# Fitting a helical minibinder to a BLUF domain protein

A surface that mixes nonpolar side chains with acidic ones poses a double problem: a binder has to cover the greasy groups while leaving the charges access to water or a polar partner. This site on a BLUF domain-containing protein from Sphingomonadales offered such a mixture, on helices bordered by an aspartate-bearing loop.

Target sequence: MRRIIYISRSLVDGDPDAIAGIVAGSVAWNTTAGITGMLWSDCANFAQVIEGASDRIELTMERIRRDPSHTDITVLLDRSILSRQFGDWSMRCAGDDEASAHGTSFMIGFAMGERTAASKRLYEIVLSSHAGNVG

Starting minibinder, 74 residues: MERYMREAEKAAEKGDLDKLIQIKKEVVPMLPGKLRKKYERKLKKAIKDARENPFMIYWVFLLLHKVIKYLASQ

In silico complex, binder last:
Amino acid sequence: MRRIIYISRSLVDGDPDAIAGIVAGSVAWNTTAGITGMLWSDCANFAQVIEGASDRIELTMERIRRDPSHTDITVLLDRSILSRQFGDWSMRCAGDDEASAHGTSFMIGFAMGERTAASKRLYEIVLSSHAGNVG
Amino acid sequence: MERYMREAEKAAEKGDLDKLIQIKKEVVPMLPGKLRKKYERKLKKAIKDARENPFMIYWVFLLLHKVIKYLASQ
């Protein structure tokens, strides 16, 4: 089992219809590839985690790198894992709801633990994605 | 509001749930009535979860971050 965390620059500028399309396409691919994960999006950026078998992860990353919805992909984590932390969804765009709480907490904890410029970017993306209307 | 934000970030990094609870008691009452009640409920549950699983302290922080960010924009 392998986990990748990456950030990227959005080319869809937070358009909710474009993001819904990205999620739907990811669900379709990930379901057949046995990939699970979660997506955070603010207006300018994406952050994503994916988990799955190593060979399926490699194919999935090739798909991600070709996706015209984003550019400037920076991988922050690529490692072997014992078990999934994001296994409940083929893909889910995180909200401020309880279903997103564990995944978003994981990403914040990871970003705070890393002392790199990329981890500060991840931290800001996840916070900005979470900070919306309080209603 | 910036002081609350810095203190909340530092508390989350240190795993200091007691400090986050103190911040909640100071900032949540500043919310308008319906939002105050909503966030009192959300934070009560998040704090209970964080006592059972220290990893969930980051969720307490995220809820407070949102409250503080809202208050700063008013």
């Amino acid at each position: 089992m392998r986990r990748i965390i990456y950030i990227s620059r959005s080319l869809v500028d937070g358009d909710p219809d474009a993001i819904a399309g990205i999620v739907a396409g990811s669900v379709a691919w990930n379901t057949t590839a046995g990939i699970t994960g979660m997506l955070w999006s603010d207006c300018a950026n994406f952050a994503q985690v994916i988990e799955g078998a190593s060979d399926r992860i490699e194919l999935t990353m090739e798909r991600i790198r070709r996706d015209p919805s984003h550019t400037d992909i920076t991988v922050l984590l690529d490692r072997s894992i014992l078990s999934r932390q994001f296994g409940d969804w083929s893909m889910r765009c995180a909200g401020d709801d309880e279903a997103s709480a564990h995944g978003t907490s994981f990403m914040i904890g990871f970003a705070m633990g890393e002392r790199t410029a990329a981890s500060k970017r991840l931290y800001e993306i996840v916070l900005s994605s979470h900070a919306g209307n309080v209603g | 509001m910036e002081r609350y934000m810095r203190e909340a970030e530092k508390a989350a990094e240190k795993g200091d749930l007691d400090k986050l609870i103190q911040i909640k008691k100071e900032v949540v009452p500043m919310l308008p009535g319906k939002l105050r009640k909503k966030y009192e409920r959300k934070l009560k549950k998040a704090i209970k979860d964080a006592r059972e699983n220290p990893f969930m302290i980051y969720w307490v922080f995220l809820l407070l971050h949102k409250v503080i960010k809202y208050l700063a924009s008013q």

Every structure and binding effect described here was predicted by computation, not measured. Each round applied one or more mutations to the template, meaning the best design up to that point.

## The acidic patch and the edges of the site

The first round tested K42Y, and its predicted consequence for complex formation was negligible. Lys42, on binder helix 3, had only grazed the target's Asp96, and tyrosine found no lasting contact. There was apparently little to lose, and the template stayed as it was.

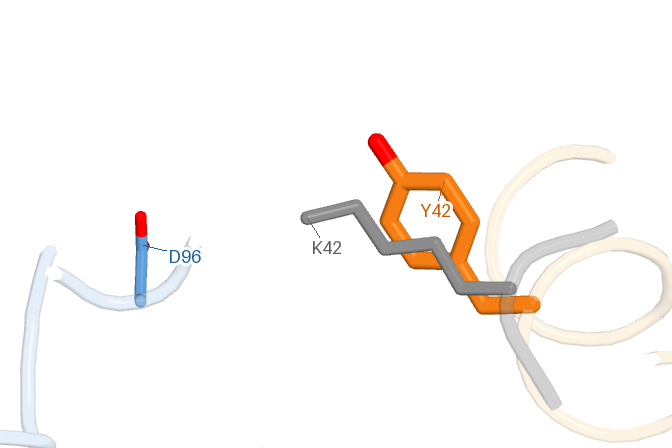
K42Y beside target Asp96, with the old side chain gray, the new one orange and the target's residues blue. Here and below, any dashes link polar atoms that lie close in one sampled model; the text goes by what most predictions agree on, which may be fewer bonds.

Benchmarked against the template, the variant combining E9L and K45Y ranked lower for predicted binding. On binder helix 1, leucine replaced a hydrogen bond to target Tyr123 with packing. On helix 3, tyrosine gave up the lysine's salt bridge to target Glu98 and scarcely reached that residue. Either polar loss could have mattered, and both mutations were dropped.

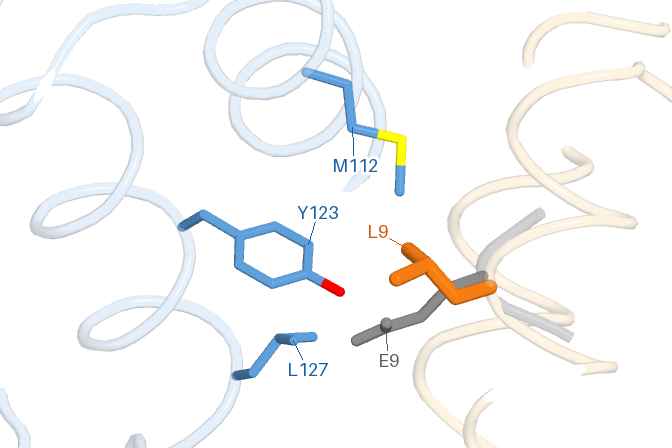
E9L with target Met112, Tyr123 and Leu127.

Next came G15Q with K38L, and predicted binding improved. Binder position 15, in a loop, had no stable target contact before or after. On helix 3, Lys38 had hydrogen-bonded to the backbone of target Val134 and Gly135, whereas leucine rested against Gly135. Neither mutation could be credited alone, and both entered the template.

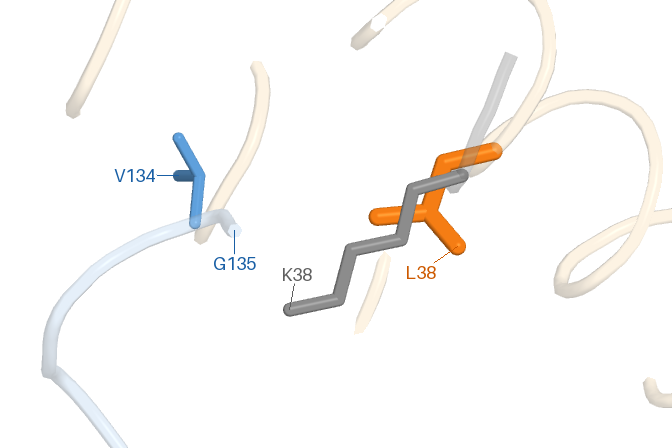
K38L with target Val134 and Gly135.

## The helical face and its surroundings

When F55M was examined, modelled binding was enhanced. In the template, Phe55 on binder helix 4 lay against target Phe106 alone. Methionine also reached His102 and Ser105, as phenylalanine had in the starting design. Its flexible chain may have followed the target helix more easily than a rigid ring, and it was carried forward.

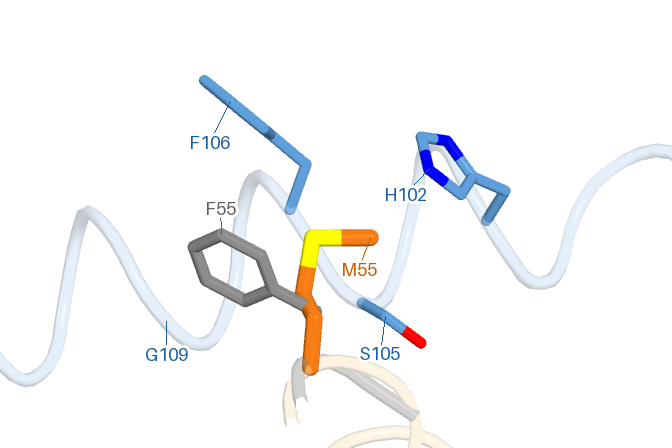
F55M with target His102, Ser105, Phe106 and Gly109.

K45H made no appreciable difference to computed complex formation. The template's Lys45 leaned on target Glu98, and histidine hydrogen-bonded to it instead. The two interactions seemed to be of similar value, and lysine stayed.

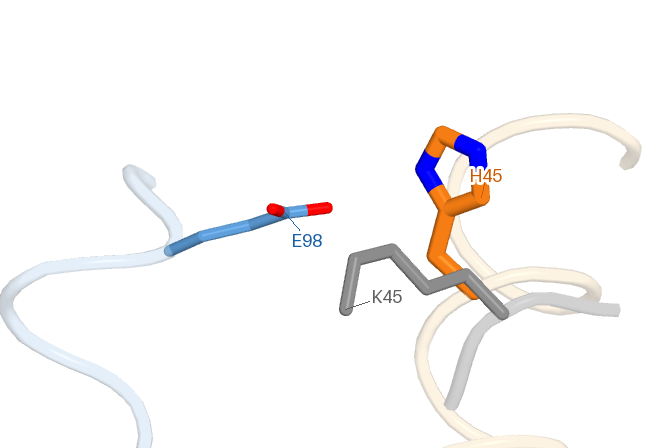
K45H beside target Glu98.

Set against the template, the L35V variant ranked about equally for predicted binding. Leucine on binder helix 3 had just brushed target Val134, while valine settled against it. This firmer contact near the target's chain end brought no evident benefit, and valine was not adopted.

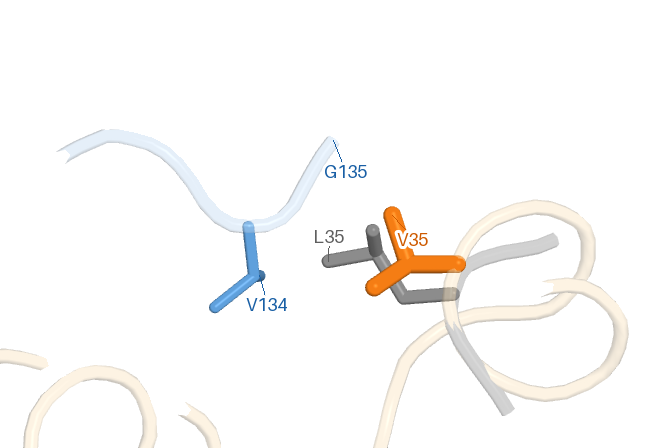
L35V with target Val134 and Gly135.

The next round concerned E13K, and predicted binding held. Both side chains lay against target Met112 from binder helix 1, which suggested that the contact used their hydrocarbon stems more than their charged tips. The template kept glutamate.

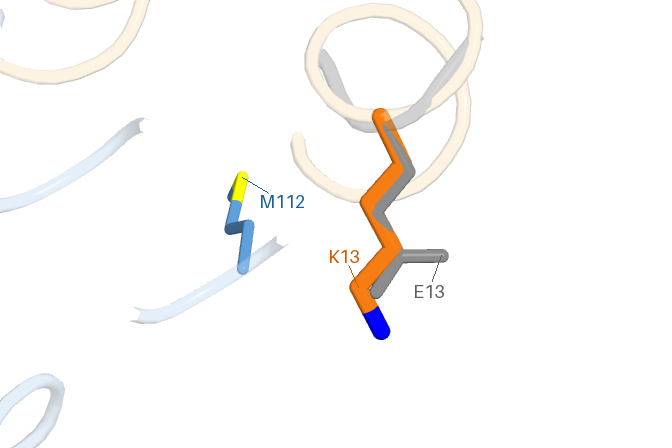
E13K beside target Met112.

With E9D, computed binding was diminished, and the mutation was discarded. Aspartate preserved the hydrogen bond to target Tyr123, so the contacts alone did not explain the loss. Being one methylene shorter, it may have made that bond with poorer geometry.

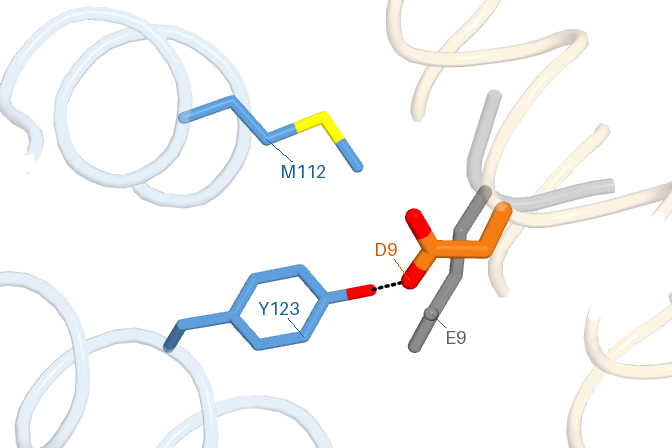
E9D with target Met112 and Tyr123.

Y70F left predicted complex formation essentially unchanged. Either ring on binder helix 4 rested on target Val134, implying that the hydroxyl added little. Tyrosine remained in the template.

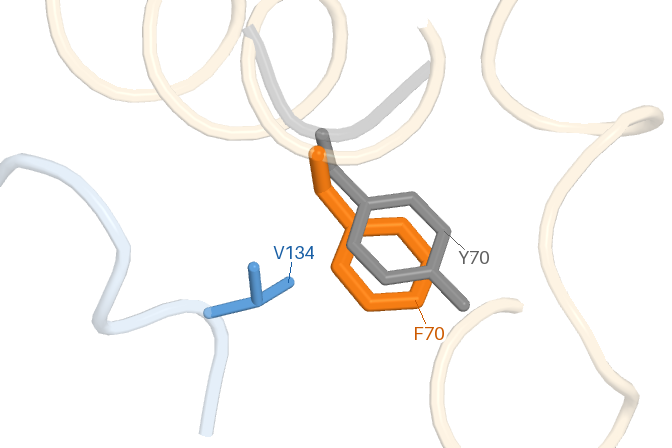
Y70F beside target Val134.

## The centre of the interface

Compared with the template, the variant carrying M56N and W59Y ranked far lower for predicted binding and was rejected. On binder helix 4, Met56 had covered target Ala101 and His102, but asparagine made no persistent contact. Binder Trp59 had spanned target Asp96, Ala101 and Thr104, with a backbone hydrogen bond to Ser105, while tyrosine retained only Ala101. Lost packing was the likely cause, although the cost could not be divided between the mutations.

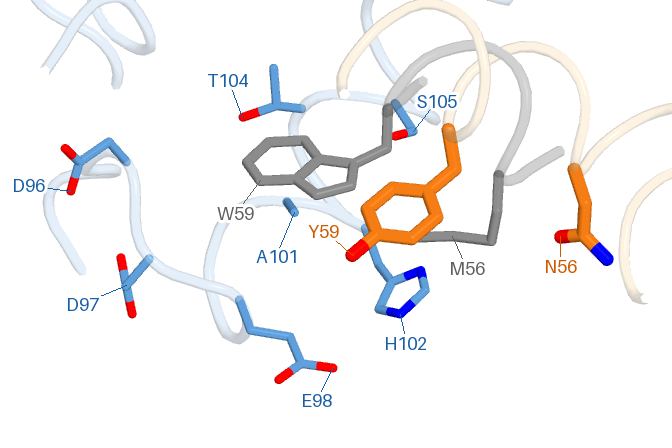
W59Y and M56N with target residues including Asp96, Ala101, His102, Thr104 and Ser105.

Y58R followed, and modelled binding worsened sharply. Tyr58 on binder helix 4 had fitted against target Ser105, Ile108, Gly109 and Met112. Arginine lost Met112, as did the binder's Ala12 and Phe61, and the backbone hydrogen bond from binder Trp59 disappeared. A flexible, charged chain was probably a poor substitute for a ring on this largely nonpolar patch, and tyrosine stayed.

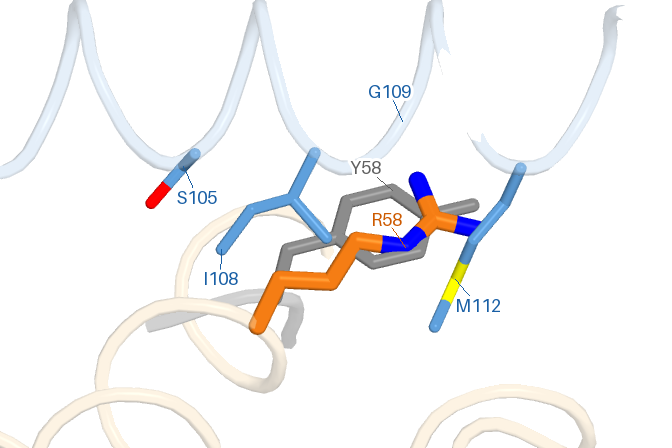
Y58R with target Ser105, Ile108, Gly109 and Met112.

## Behind the contact surface

When I21L was tested, predicted binding was essentially unaffected. Neither isomer on binder helix 2 engaged the target, which fitted the neutral result. The template was unchanged.

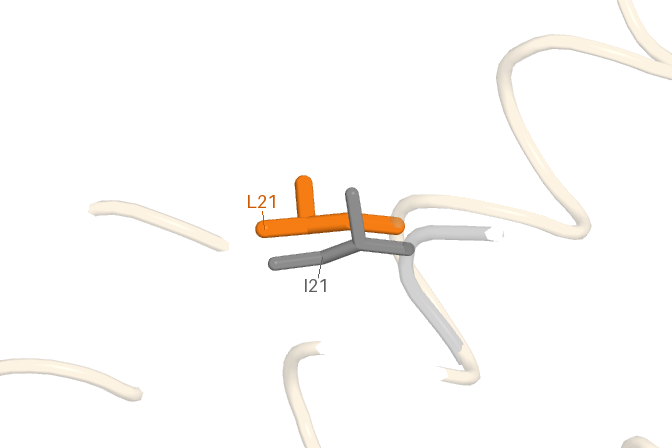
I21L, with no target residue near enough to draw.

For G33P, the computed consequence for complex formation was negligible. Neither residue held a target contact from binder helix 3, although the binder's Tyr70 newly met target Gly135. Proline's backbone restriction appeared to be tolerated, but the mutation was not kept.

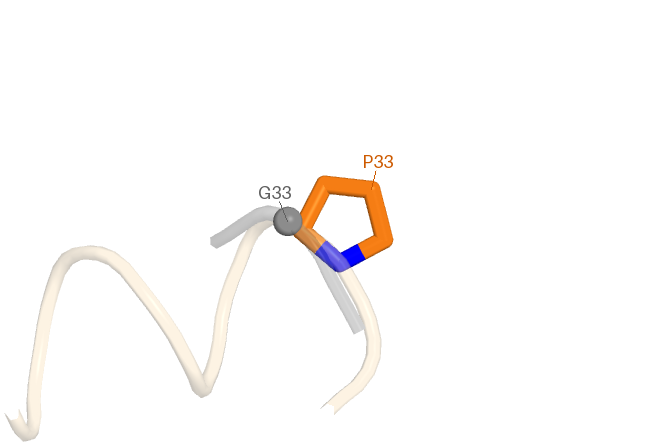
G33P, with no target residue within drawing range.

## Around target Ile108 and Met112

Benchmarked against the template, the A12F and Y58T variant ranked far lower for predicted binding. Ala12 on binder helix 1 had touched target Met112, and phenylalanine extended to Ser105 and Ile108 as well. Threonine at binder position 58 met only target Thr104 and Ser105, leaving Ile108, Gly109 and Met112. The binder also shifted on the target. The new ring apparently could not stand in for the old one, and the pair was discarded.

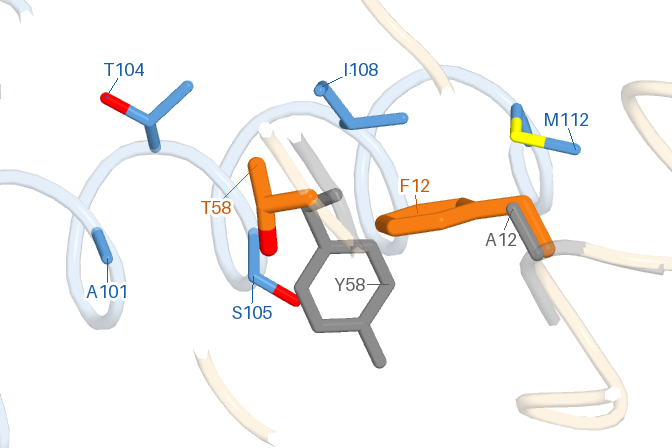
Y58T and A12F, with the old binder laid onto the new pose, beside target Ala101, Thr104, Ser105, Ile108 and Met112.

A12L was then tried alone, and predicted binding worsened. Leucine still touched target Met112, but the binder's Glu13 and Phe61 no longer did, and its Glu9 lost the hydrogen bond to target Tyr123. Extra bulk may have pushed these neighbours away, a reading also compatible with the phenylalanine round. Alanine was retained.

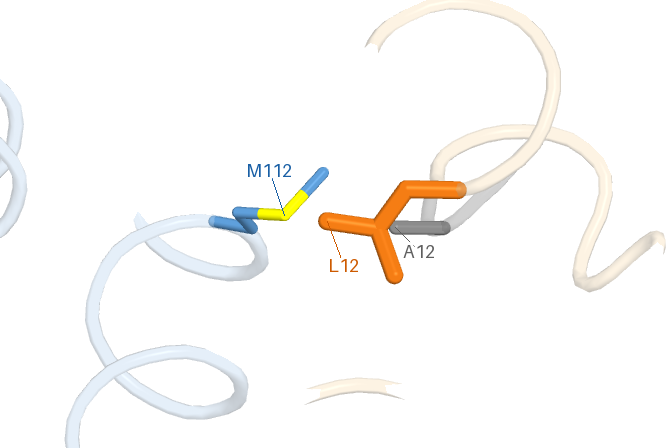
A12L beside target Met112.

With L62F, modelled binding was enhanced. Leu62 on binder helix 4 had contacted target Ile108 and His130. Phenylalanine kept Ile108 and exchanged His130 for Asp96, Thor104 and Leu127. The binder's Lys42 and Lys66 gained hydrogen bonds to the backbones of target Asp96 and Ser129, respectively, while its Tyr70 left target Val134. The larger ring plausibly filled the space between the target helices more fully, and it joined the template.

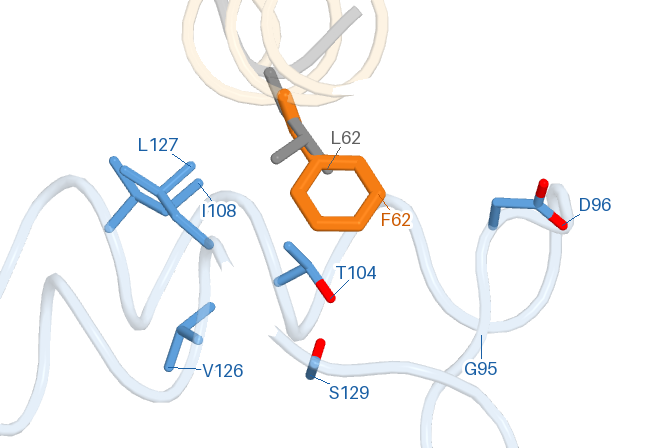
L62F with target residues including Asp96, Thor104, Ile108, Leu127 and Ser129.

## The interface as a whole

The best design carried G15Q, K38L, F55M and L62F. It ranked far above the starting design for predicted binding, and its interface was modelled with confidence.

Its sequence: MERYMREAEKAAEKQDLDKLIQIKKEVVPMLPGKLRKLYERKLKKAIKDARENPMMIYWVFFLLHKVIKYLASQ

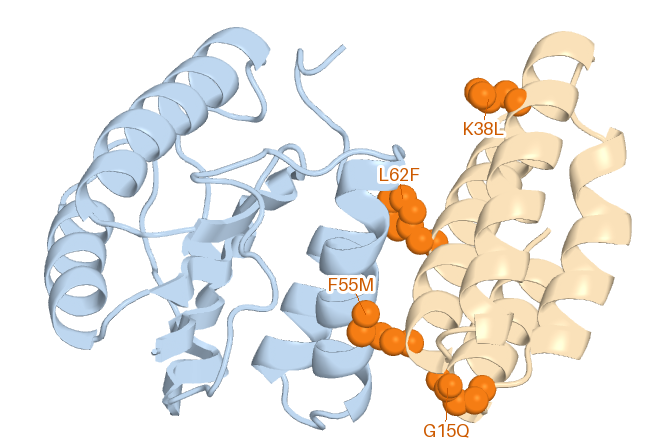
The whole final complex, with the target pale blue, the binder pale orange and side chains that differ from the start as orange spheres.

The predictions favored an interface carried by large, mostly nonpolar side chains on binder helix 4. Single mutations supported a flexible methionine at 55, tyrosine at 58 and phenylalanine at 62. Met56 and Trp59 were supported only as a pair, while Phe61, His65 and Lys66 contacted the target but went untested. On binder helix 1, the models preferred a small residue at 12 and the reach of glutamate at 9 toward target Tyr123. The binder's Gln15 and Leu38 helped when introduced together.

The single mutations tried at binder positions 13, 21, 33, 35, 42, 45 and 70 changed little. What the predictions argued against was crowding position 12, shortening Glu9, removing the ring at 58, or trading Met56 and Trp59 together for smaller, more polar side chains.